Client: A glutamate on a helix, with a leucine right beside it, stands out in the site on my target, a bacterial DUF1858 domain-containing protein. The target sequence is MEFSGDTTLKEVMENEKSKAIMEKHIPGCSNSPMLKMGYSMSLELIASLPQAGISAETYQAILDDLSKL

The starting nanobody is QVQLVESGGGLVQAGGSLRLACIASGRTSSVRFMAWFRQAPGKEREFVAAIKWSTGRTYYGESVKGRFTISRDNAKNTVYLQMNRLKPEDTAVYFCAALERIGWRGGGEGPAVFWGQGTQVTVSS

Here is the predicted structure of the unmutated complex.
């Protein structure tokens, strides 16, 4: 599966390898309210919302790790 | 600065259709997504639909998937939300949003989201 900022949070969390990358960078994300609210959003869309609280550095690090899968 | 003006809201019977429009103006060249959110009284704002401006790729909330369609007209800087098979549960104020930046950065720069004033959609049973 090819991952990018266009990939939805649902697709990321349904794959064990990409889910592990999310937990590495955002510990506890599997159990967070963000999962429910952003499930159908792309990673880029989520990162564009202030309430997600994701730094540009964290977002890029996630994409970098996902690109290696 | 991006200014957003929504239109097309109103009162409609269950099973009916409405088409919302959101016209973006101002400094729109950096907009990455246009989106619709909605908020019913006493509830938190809920994601409805989004379109990535550069590619046209669309995303939908689970409660509206298959019934609502987001689309764009680049020449008019306008995004539309076609709402079909409306239900009383769709009653809410619908907000257009424009999303420019990704993530918080040093120096006080953070994600930029611009909101319209909202348009009321009321679906009667």
């Amino acid at each position: 599966m090819e991952f990018s900022g266009d990939t939805t949070l649902k697709e990321v969390m349904e794959n064990e390898k990409s889910k592990a990358i999310m937990e590495k960078h955002i510990p506890g994300c599997s159990n967070s309210p963000m999962l429910k609210m952003g499930y159908s959003m792309s990673l880029e869309l989520i990162a564009s919302l202030p309430q997600a609280g994701i730094s540009a550095e964290t977002y890029q690090a996630i994409l970098d790790d996902l690109s290696k899968l | 600065q991006v200014q957003l003006v929504e239109s097309g809201g109103g009162l409609v019977q269950a099973g009916g259709s409405l088409r919302l429009a959101c016209i973006a103006s101002g400094r729109t060249s950096s907009v990455r997504f246009m989106a619709w959110f909605r908020q019913a009284p006493g509830k938190e704002r809920e994601f409805v639909a989004a379109i990535k401006w550069s590619t046209g790729r669309t995303y939908y909330g689970e409660s509206v998937k298959g019934r609502f369609t987001i689309s764009r007209d680049n020449a008019k800087n306008t995004v539309y939300l076609q709402m079909n098979r409306l239900k009383p549960e769709d009653t809410a104020v619908y907000f257009c949003a424009a999303l420019e930046r990704i993530g918080w950065r040093g120096g006080g720069e953070g994600p930029a989201v611009f909101w319209g004033q909202g348009t009321q959609v009321t679906v009667s049973s």

Consultant: That is the target's Glu44, numbering each chain sequentially rather than by an antibody scheme. All structures and binding outcomes here are computed predictions, not measurements. Initially, binder Arg32 and Lys52 form salt bridges with Glu44, and Lys52 also reaches target Asp6. Framework Phe37 and Phe47 cover target Met41, while CDR3 runs from Leu45 past Pro50. Each mutant is compared with the current lead, and substitutions are always in the binder.

Client: Does p.Phe33Val with p.Lys52Phe and p.Tyr59Asp gain or lose affinity?

Consultant: It loses predicted affinity heavily. No reliable complex emerges. Phe33 in CDR1 normally rests on target Glu44 and Leu45, while Tyr59 in CDR2 hydrogen-bonds to the backbone of target Asp6. Removing Lys52's charge and adding an acid probably suits this acidic patch poorly, though the effects cannot be separated.

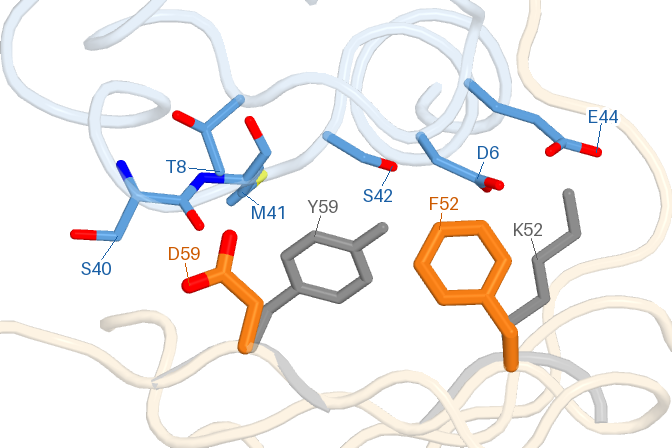
Substitutions p.Tyr59Asp and p.Lys52Phe, laid onto the earlier pose near target Asp6 and Glu44, with old side chains gray, new ones orange and target residues blue. Each close-up shows one of several predicted models, with close polar atoms joined by dashes; the description keeps to bonds found in a majority of the models.

Client: Is p.Ala50Pro with p.Pro111Asn and p.Val113Ser a gain, a loss or neutral?

Consultant: A large predicted loss. The mutant finds no dependable placement. Ala50 in CDR2 grazes target Leu45; Pro111 and Val113 in CDR3 cover target Pro50, with Val113 also on Leu49. Polar replacements may suit that greasy surface badly, or the new proline may distort its strand.

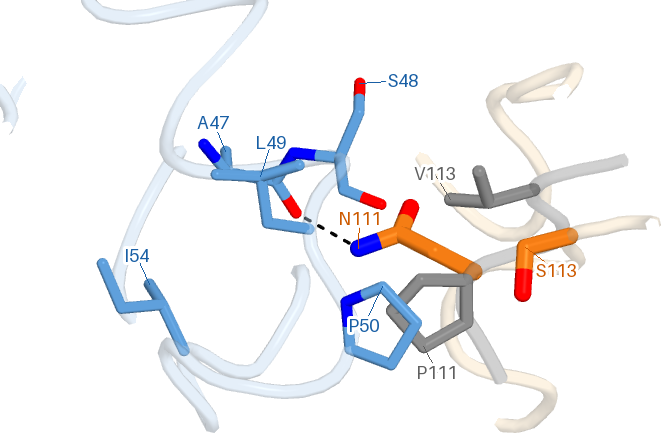
Substitutions p.Pro111Asn and p.Val113Ser near target Leu49 and Pro50.

Client: Is binding better after p.Ile102Pro?

Consultant: Not better; it is predicted to be about unchanged. Proline keeps this CDR3 position against the target's Glu44 and Tyr59 and adds Ala47, while binder Trp104 gains a hydrogen bond to the target's Pro50 backbone. The loop apparently accommodates the ring, but the lead stays.

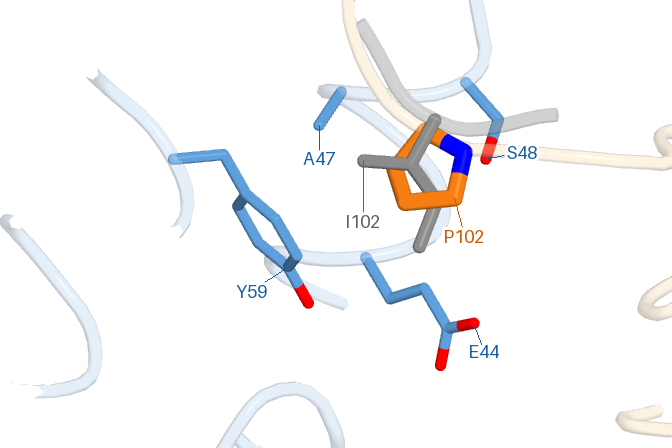
Substitution p.Ile102Pro beside target Glu44, Ala47 and Tyr59.

Client: Should I prioritize p.Trp104Phe?

Consultant: There is no particular reason to, as predicted binding hardly moves. In CDR3, Trp104 lies on target Pro50 and makes backbone hydrogen bonds with Ile54 and Ala56. Phenylalanine holds no lasting contact, so the contacts don't explain the even result.

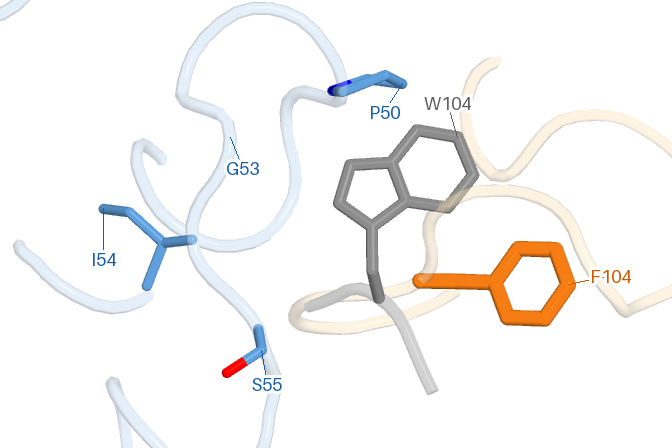
Substitution p.Trp104Phe near target Pro50, Gly53 and Ile54.

Client: Would switching to p.Ala50Trp improve our hit?

Consultant: No, it is a major predicted setback. Alanine only brushes target Leu45, and with tryptophan the complex cannot be placed with confidence. I infer that there is too little room for a bulky ring, so a light contact need not mean spare space.

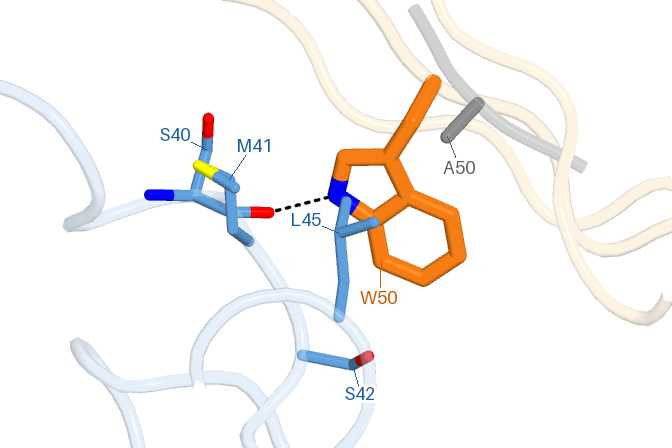
Substitution p.Ala50Trp near target Met41 and Leu45.

Client: Is binding gained or reduced with p.Tyr59Arg?

Consultant: Neither; the prediction is much the same. Arginine keeps tyrosine's hydrogen bond to the target's Asp6 backbone and its packing on Thr8, but loses Ser42. Both it and binder Arg57 now form salt bridges with Asp6. These exposed charge pairs may merely offset the lost ring.

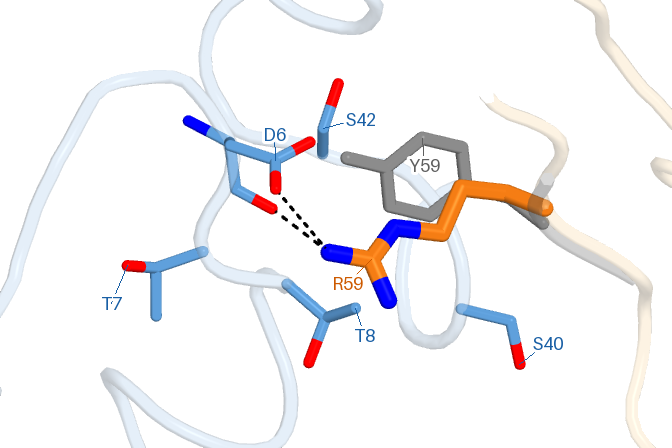
Substitution p.Tyr59Arg beside target Asp6, Thr8 and Ser42.

Client: Does p.Lys52Arg with p.Tyr59His and p.Arg101Pro gain or lose affinity?

Consultant: It loses a great deal of predicted affinity. Arg52 pairs with target Glu44 but no longer Asp6, and His59 leaves Asp6 for the Ser40 backbone and nearby side chains. In CDR3, Pro101 loses arginine's faint contacts, and Gly103 loses its backbone bond to target Ala47. Either region could be responsible.

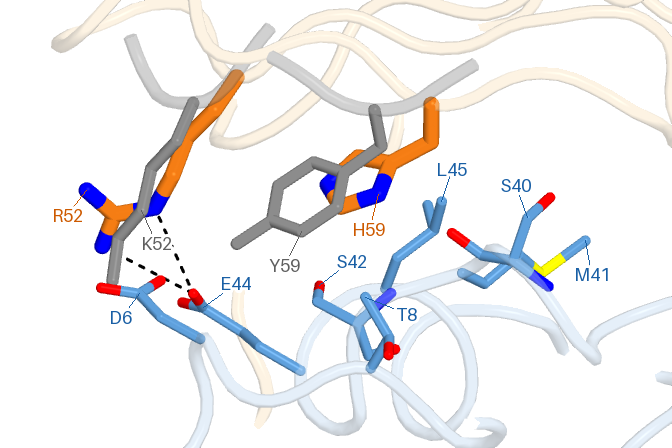
Substitutions p.Tyr59His and p.Lys52Arg near target Asp6, Ser40 and Glu44.

Client: How would you label p.Lys52Ala with p.Tyr59Arg: gain, loss or neutral?

Consultant: Loss, and a large one in the prediction. No convincing complex forms. Since p.Tyr59Arg alone is neutral, suspicion falls on p.Lys52Ala, which removes the charge bridging target Asp6 and Glu44. Arginine nearby apparently cannot stand in for it.

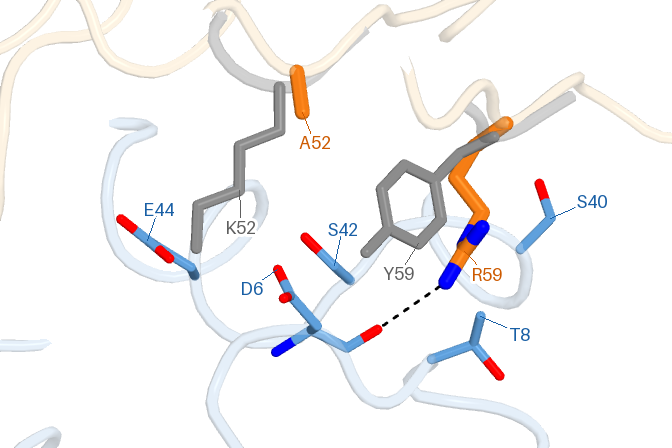
Substitutions p.Tyr59Arg and p.Lys52Ala near target Asp6 and Glu44.

Client: Is binding better after p.Tyr59Asn with p.Trp104Tyr?

Consultant: Better, yes, as predicted, and this mutant becomes the current lead. Asn59 hydrogen-bonds to the target's Ser40 backbone in place of Asp6, while Tyr104 shows none of tryptophan's stable contacts. The contacts don't account for the gain, and neither substitution can take the credit alone.

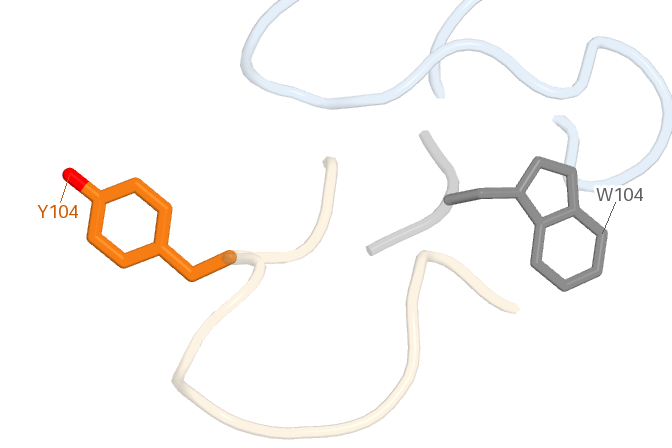
Substitution p.Trp104Tyr, with the old binder laid onto the new pose and no target residue close enough to draw.

Client: Should I prioritize p.Arg32Pro with p.Phe33Ile and p.Ala112Met?

Consultant: No, deprioritize it; predicted binding falls. Pro32 in CDR1 only skims target Glu44, where arginine makes a salt bridge. Ile33 preserves the packing on Glu44 and Leu45, and CDR3 position 112 stays marginal, moving from target Pro50 to Ser48. The missing charge pair is a plausible cause, though it isn't isolated.

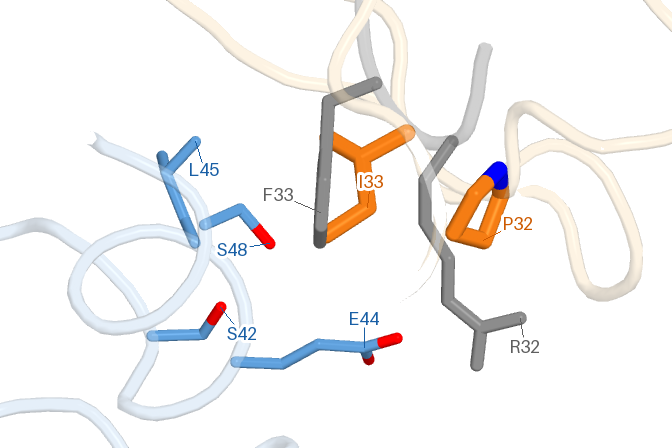
Substitutions p.Phe33Ile and p.Arg32Pro beside target Glu44 and Leu45.

Client: Would p.Arg57Lys with p.Leu99Gly and p.Arg105His improve on the current lead?

Consultant: No, a predicted setback. Lys57 in CDR2 trades arginine's salt bridge with target Asp6 for a hydrogen bond to its backbone. In CDR3, Gly99 gives up leucine's packing on target Ser48 and Leu49, and position 105 has no persistent contact either way. The binder shifts and Asn59 loses its Ser40 bond. Emptying a hydrophobic contact may contribute.

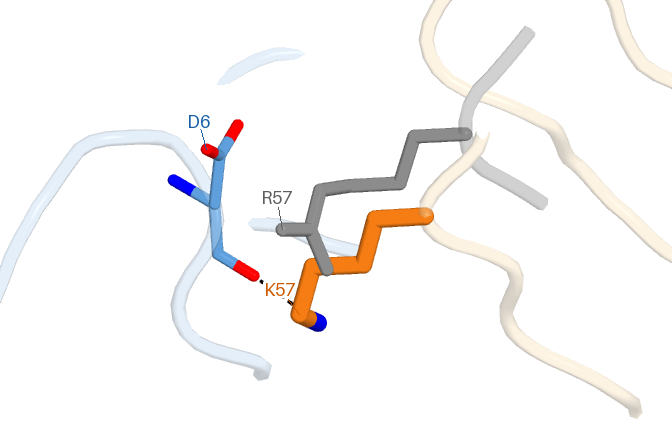
Substitution p.Arg57Lys beside target Asp6.

Client: Is binding gained or reduced with p.Ala50Pro and p.Ile102Met?

Consultant: Sharply reduced, by prediction. The mutant has no trustworthy binding position. In the current lead, Ala50 sits against target Leu45, and Ile102 against the target's Ala47 and Tyr59. Both mutants carrying p.Ala50Pro fare badly, suggesting that proline disturbs the strand, but methionine isn't cleared.

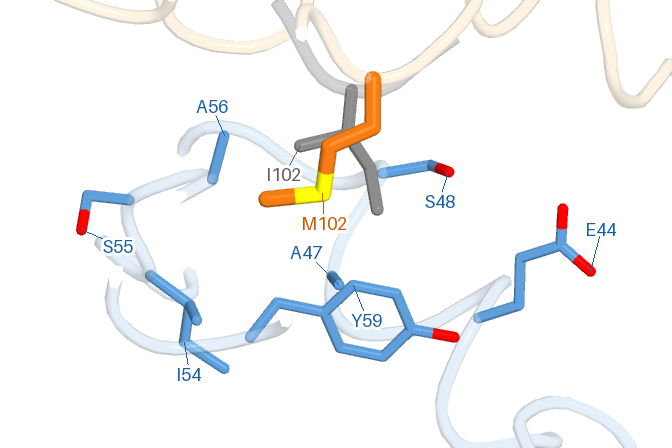
Substitution p.Ile102Met near the target's Glu44, Ala47 and Tyr59.

Client: Does p.Pro111Asp gain or lose affinity?

Consultant: Neither gain nor loss is predicted. Pro111 touches target Ser48 in the current lead, whereas aspartate just grazes Pro50. This position probably lies at the rim, where a charge can remain in water. The mutant isn't carried forward.

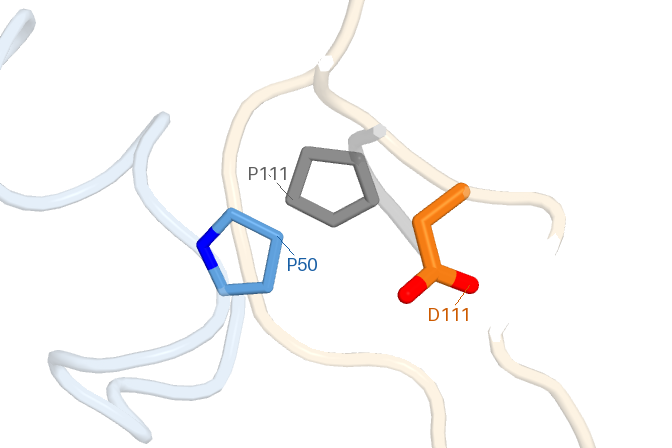
Substitution p.Pro111Asp near target Pro50, with the old binder laid onto the new pose.

Client: Gain, loss or neutral for p.Lys52Glu with p.Asn59Thr and p.Ala112Leu?

Consultant: A severe predicted loss. No credible complex is modelled. Glutamate replaces the lysine between target Asp6 and Glu44, so repulsion is the likeliest explanation. However, Asn59's bond to target Ser40 and Ala112's light touch on Pro50 are also at stake.

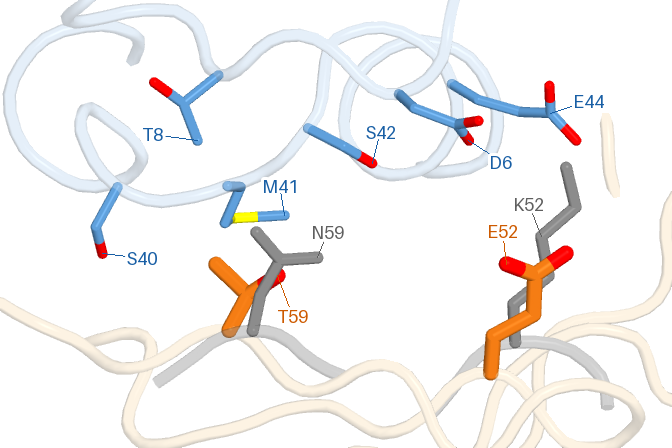
Substitutions p.Asn59Thr and p.Lys52Glu near target Asp6, Ser40 and Glu44.

Client: Is binding better after p.Phe33Leu with p.Asn59Tyr and p.Ile102Pro?

Consultant: Yes, it is predicted to be better, and this becomes the current lead, retaining Tyr104. The restored binder Tyr59 bonds to the target's Asp6 backbone and packs on Thr8 and Ser42. Leu33 keeps target Leu45 but not Glu44, and Pro102 makes no consistent contact. The binder shifts, letting Arg57 pair with target Glu11. A better fit along the Asp6 loop may help, but no substitution is isolated.

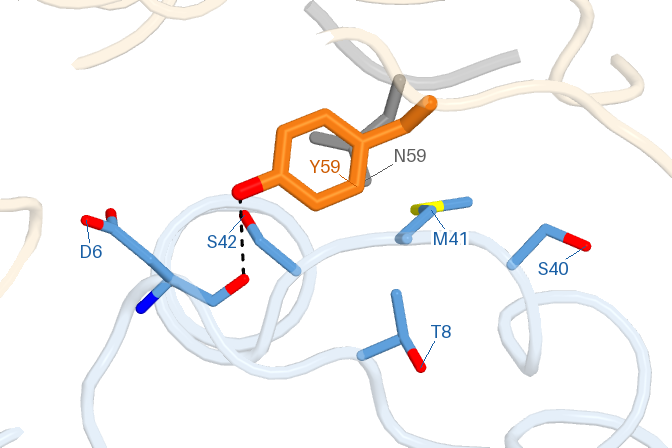
Substitution p.Asn59Tyr beside target Asp6, Thr8 and Ser42.

Client: Should I prioritize p.Arg57Leu with p.Leu99Gln and p.Arg105Tyr?

Consultant: No; predicted binding falls steeply. The placement becomes unreliable. Leucine cannot reproduce Arg57's polar bonds to target Asp6 and Glu11, and glutamine puts a polar group where Leu99 packs on target Glu44 and Ser48. Either could matter, perhaps more than Arg105, which only brushes target Ala56 and Gln60.

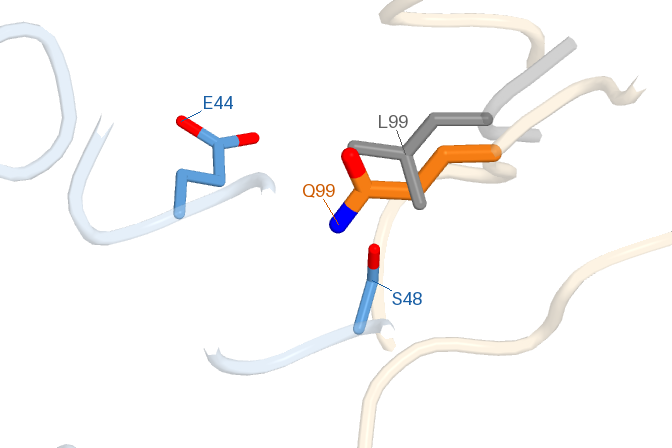
Substitution p.Leu99Gln near target Glu44 and Ser48.

Client: Would switching to p.Leu99Phe improve our hit?

Consultant: Yes, a predicted improvement, and it becomes the current lead. Where leucine meets target Glu44 and Ser48, phenylalanine lies across Leu45, Ser48 and Leu49. Binder Leu33 regains Glu44, and Lys52 and Arg57 settle against Asp6, although Phe37 loses Leu49 and Val113 loses Ser48. The larger ring probably covers the helix's hydrophobic face more fully, which fits the poorer mutants carrying glycine or glutamine here.

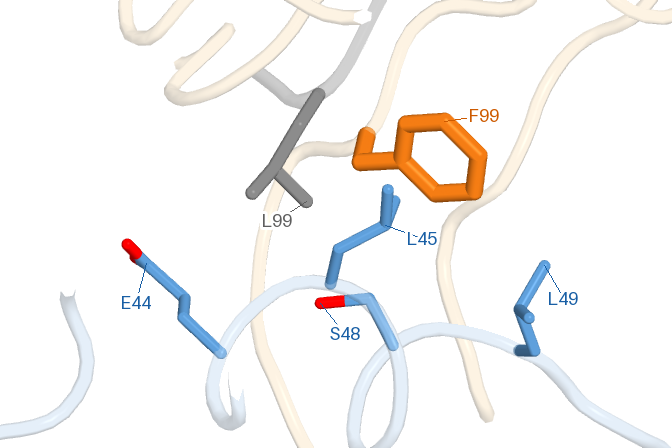
Substitution p.Leu99Phe against target Leu45, Ser48 and Leu49.

Client: Which design is best overall?

Consultant: That last mutant, carrying p.Phe33Leu, p.Leu99Phe, p.Ile102Pro and p.Trp104Tyr. It is predicted to bind far better than the start, with a confidently modelled interface. Its sequence is QVQLVESGGGLVQAGGSLRLACIASGRTSSVRLMAWFRQAPGKEREFVAAIKWSTGRTYYGESVKGRFTISRDNAKNTVYLQMNRLKPEDTAVYFCAAFERPGYRGGGEGPAVFWGQGTQVTVSS

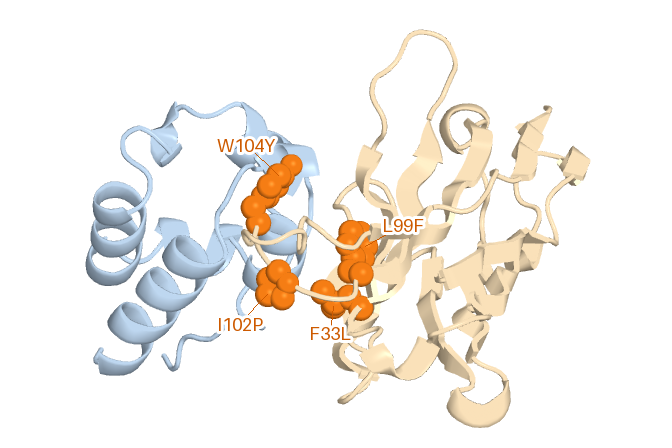
The whole final complex, with the target pale blue, the binder pale orange and side chains that differ from the start as orange spheres.

Client: What does this target want from a binder?

Consultant: The predictions favor positive charge at its acidic patch: Lys52 between target Asp6 and Glu44, supported by Arg32 and Arg57. Every mutant replacing Lys52 fares far worse, even with arginine, though each carries other substitutions. Binder position 59 is more forgiving, with tyrosine, arginine or asparagine able to hydrogen-bond to target backbone.

They also favor hydrophobic cover over target Met41, Leu45 and Leu49, supplied by binder Leu33, Phe37, Phe47 and Phe99, the only isolated gain. In the final complex, Tyr104 and Val113 rest on target Pro50, while the binder's backbone at 103 and 104 bonds to target Ala47, Ile54 and Ala56. An aromatic residue serves at 104, and 111 tolerates a charge.

The predictions argue against bulk at binder position 50 and, less certainly, against proline there, acids facing the acidic patch, and a tiny or polar residue at 99.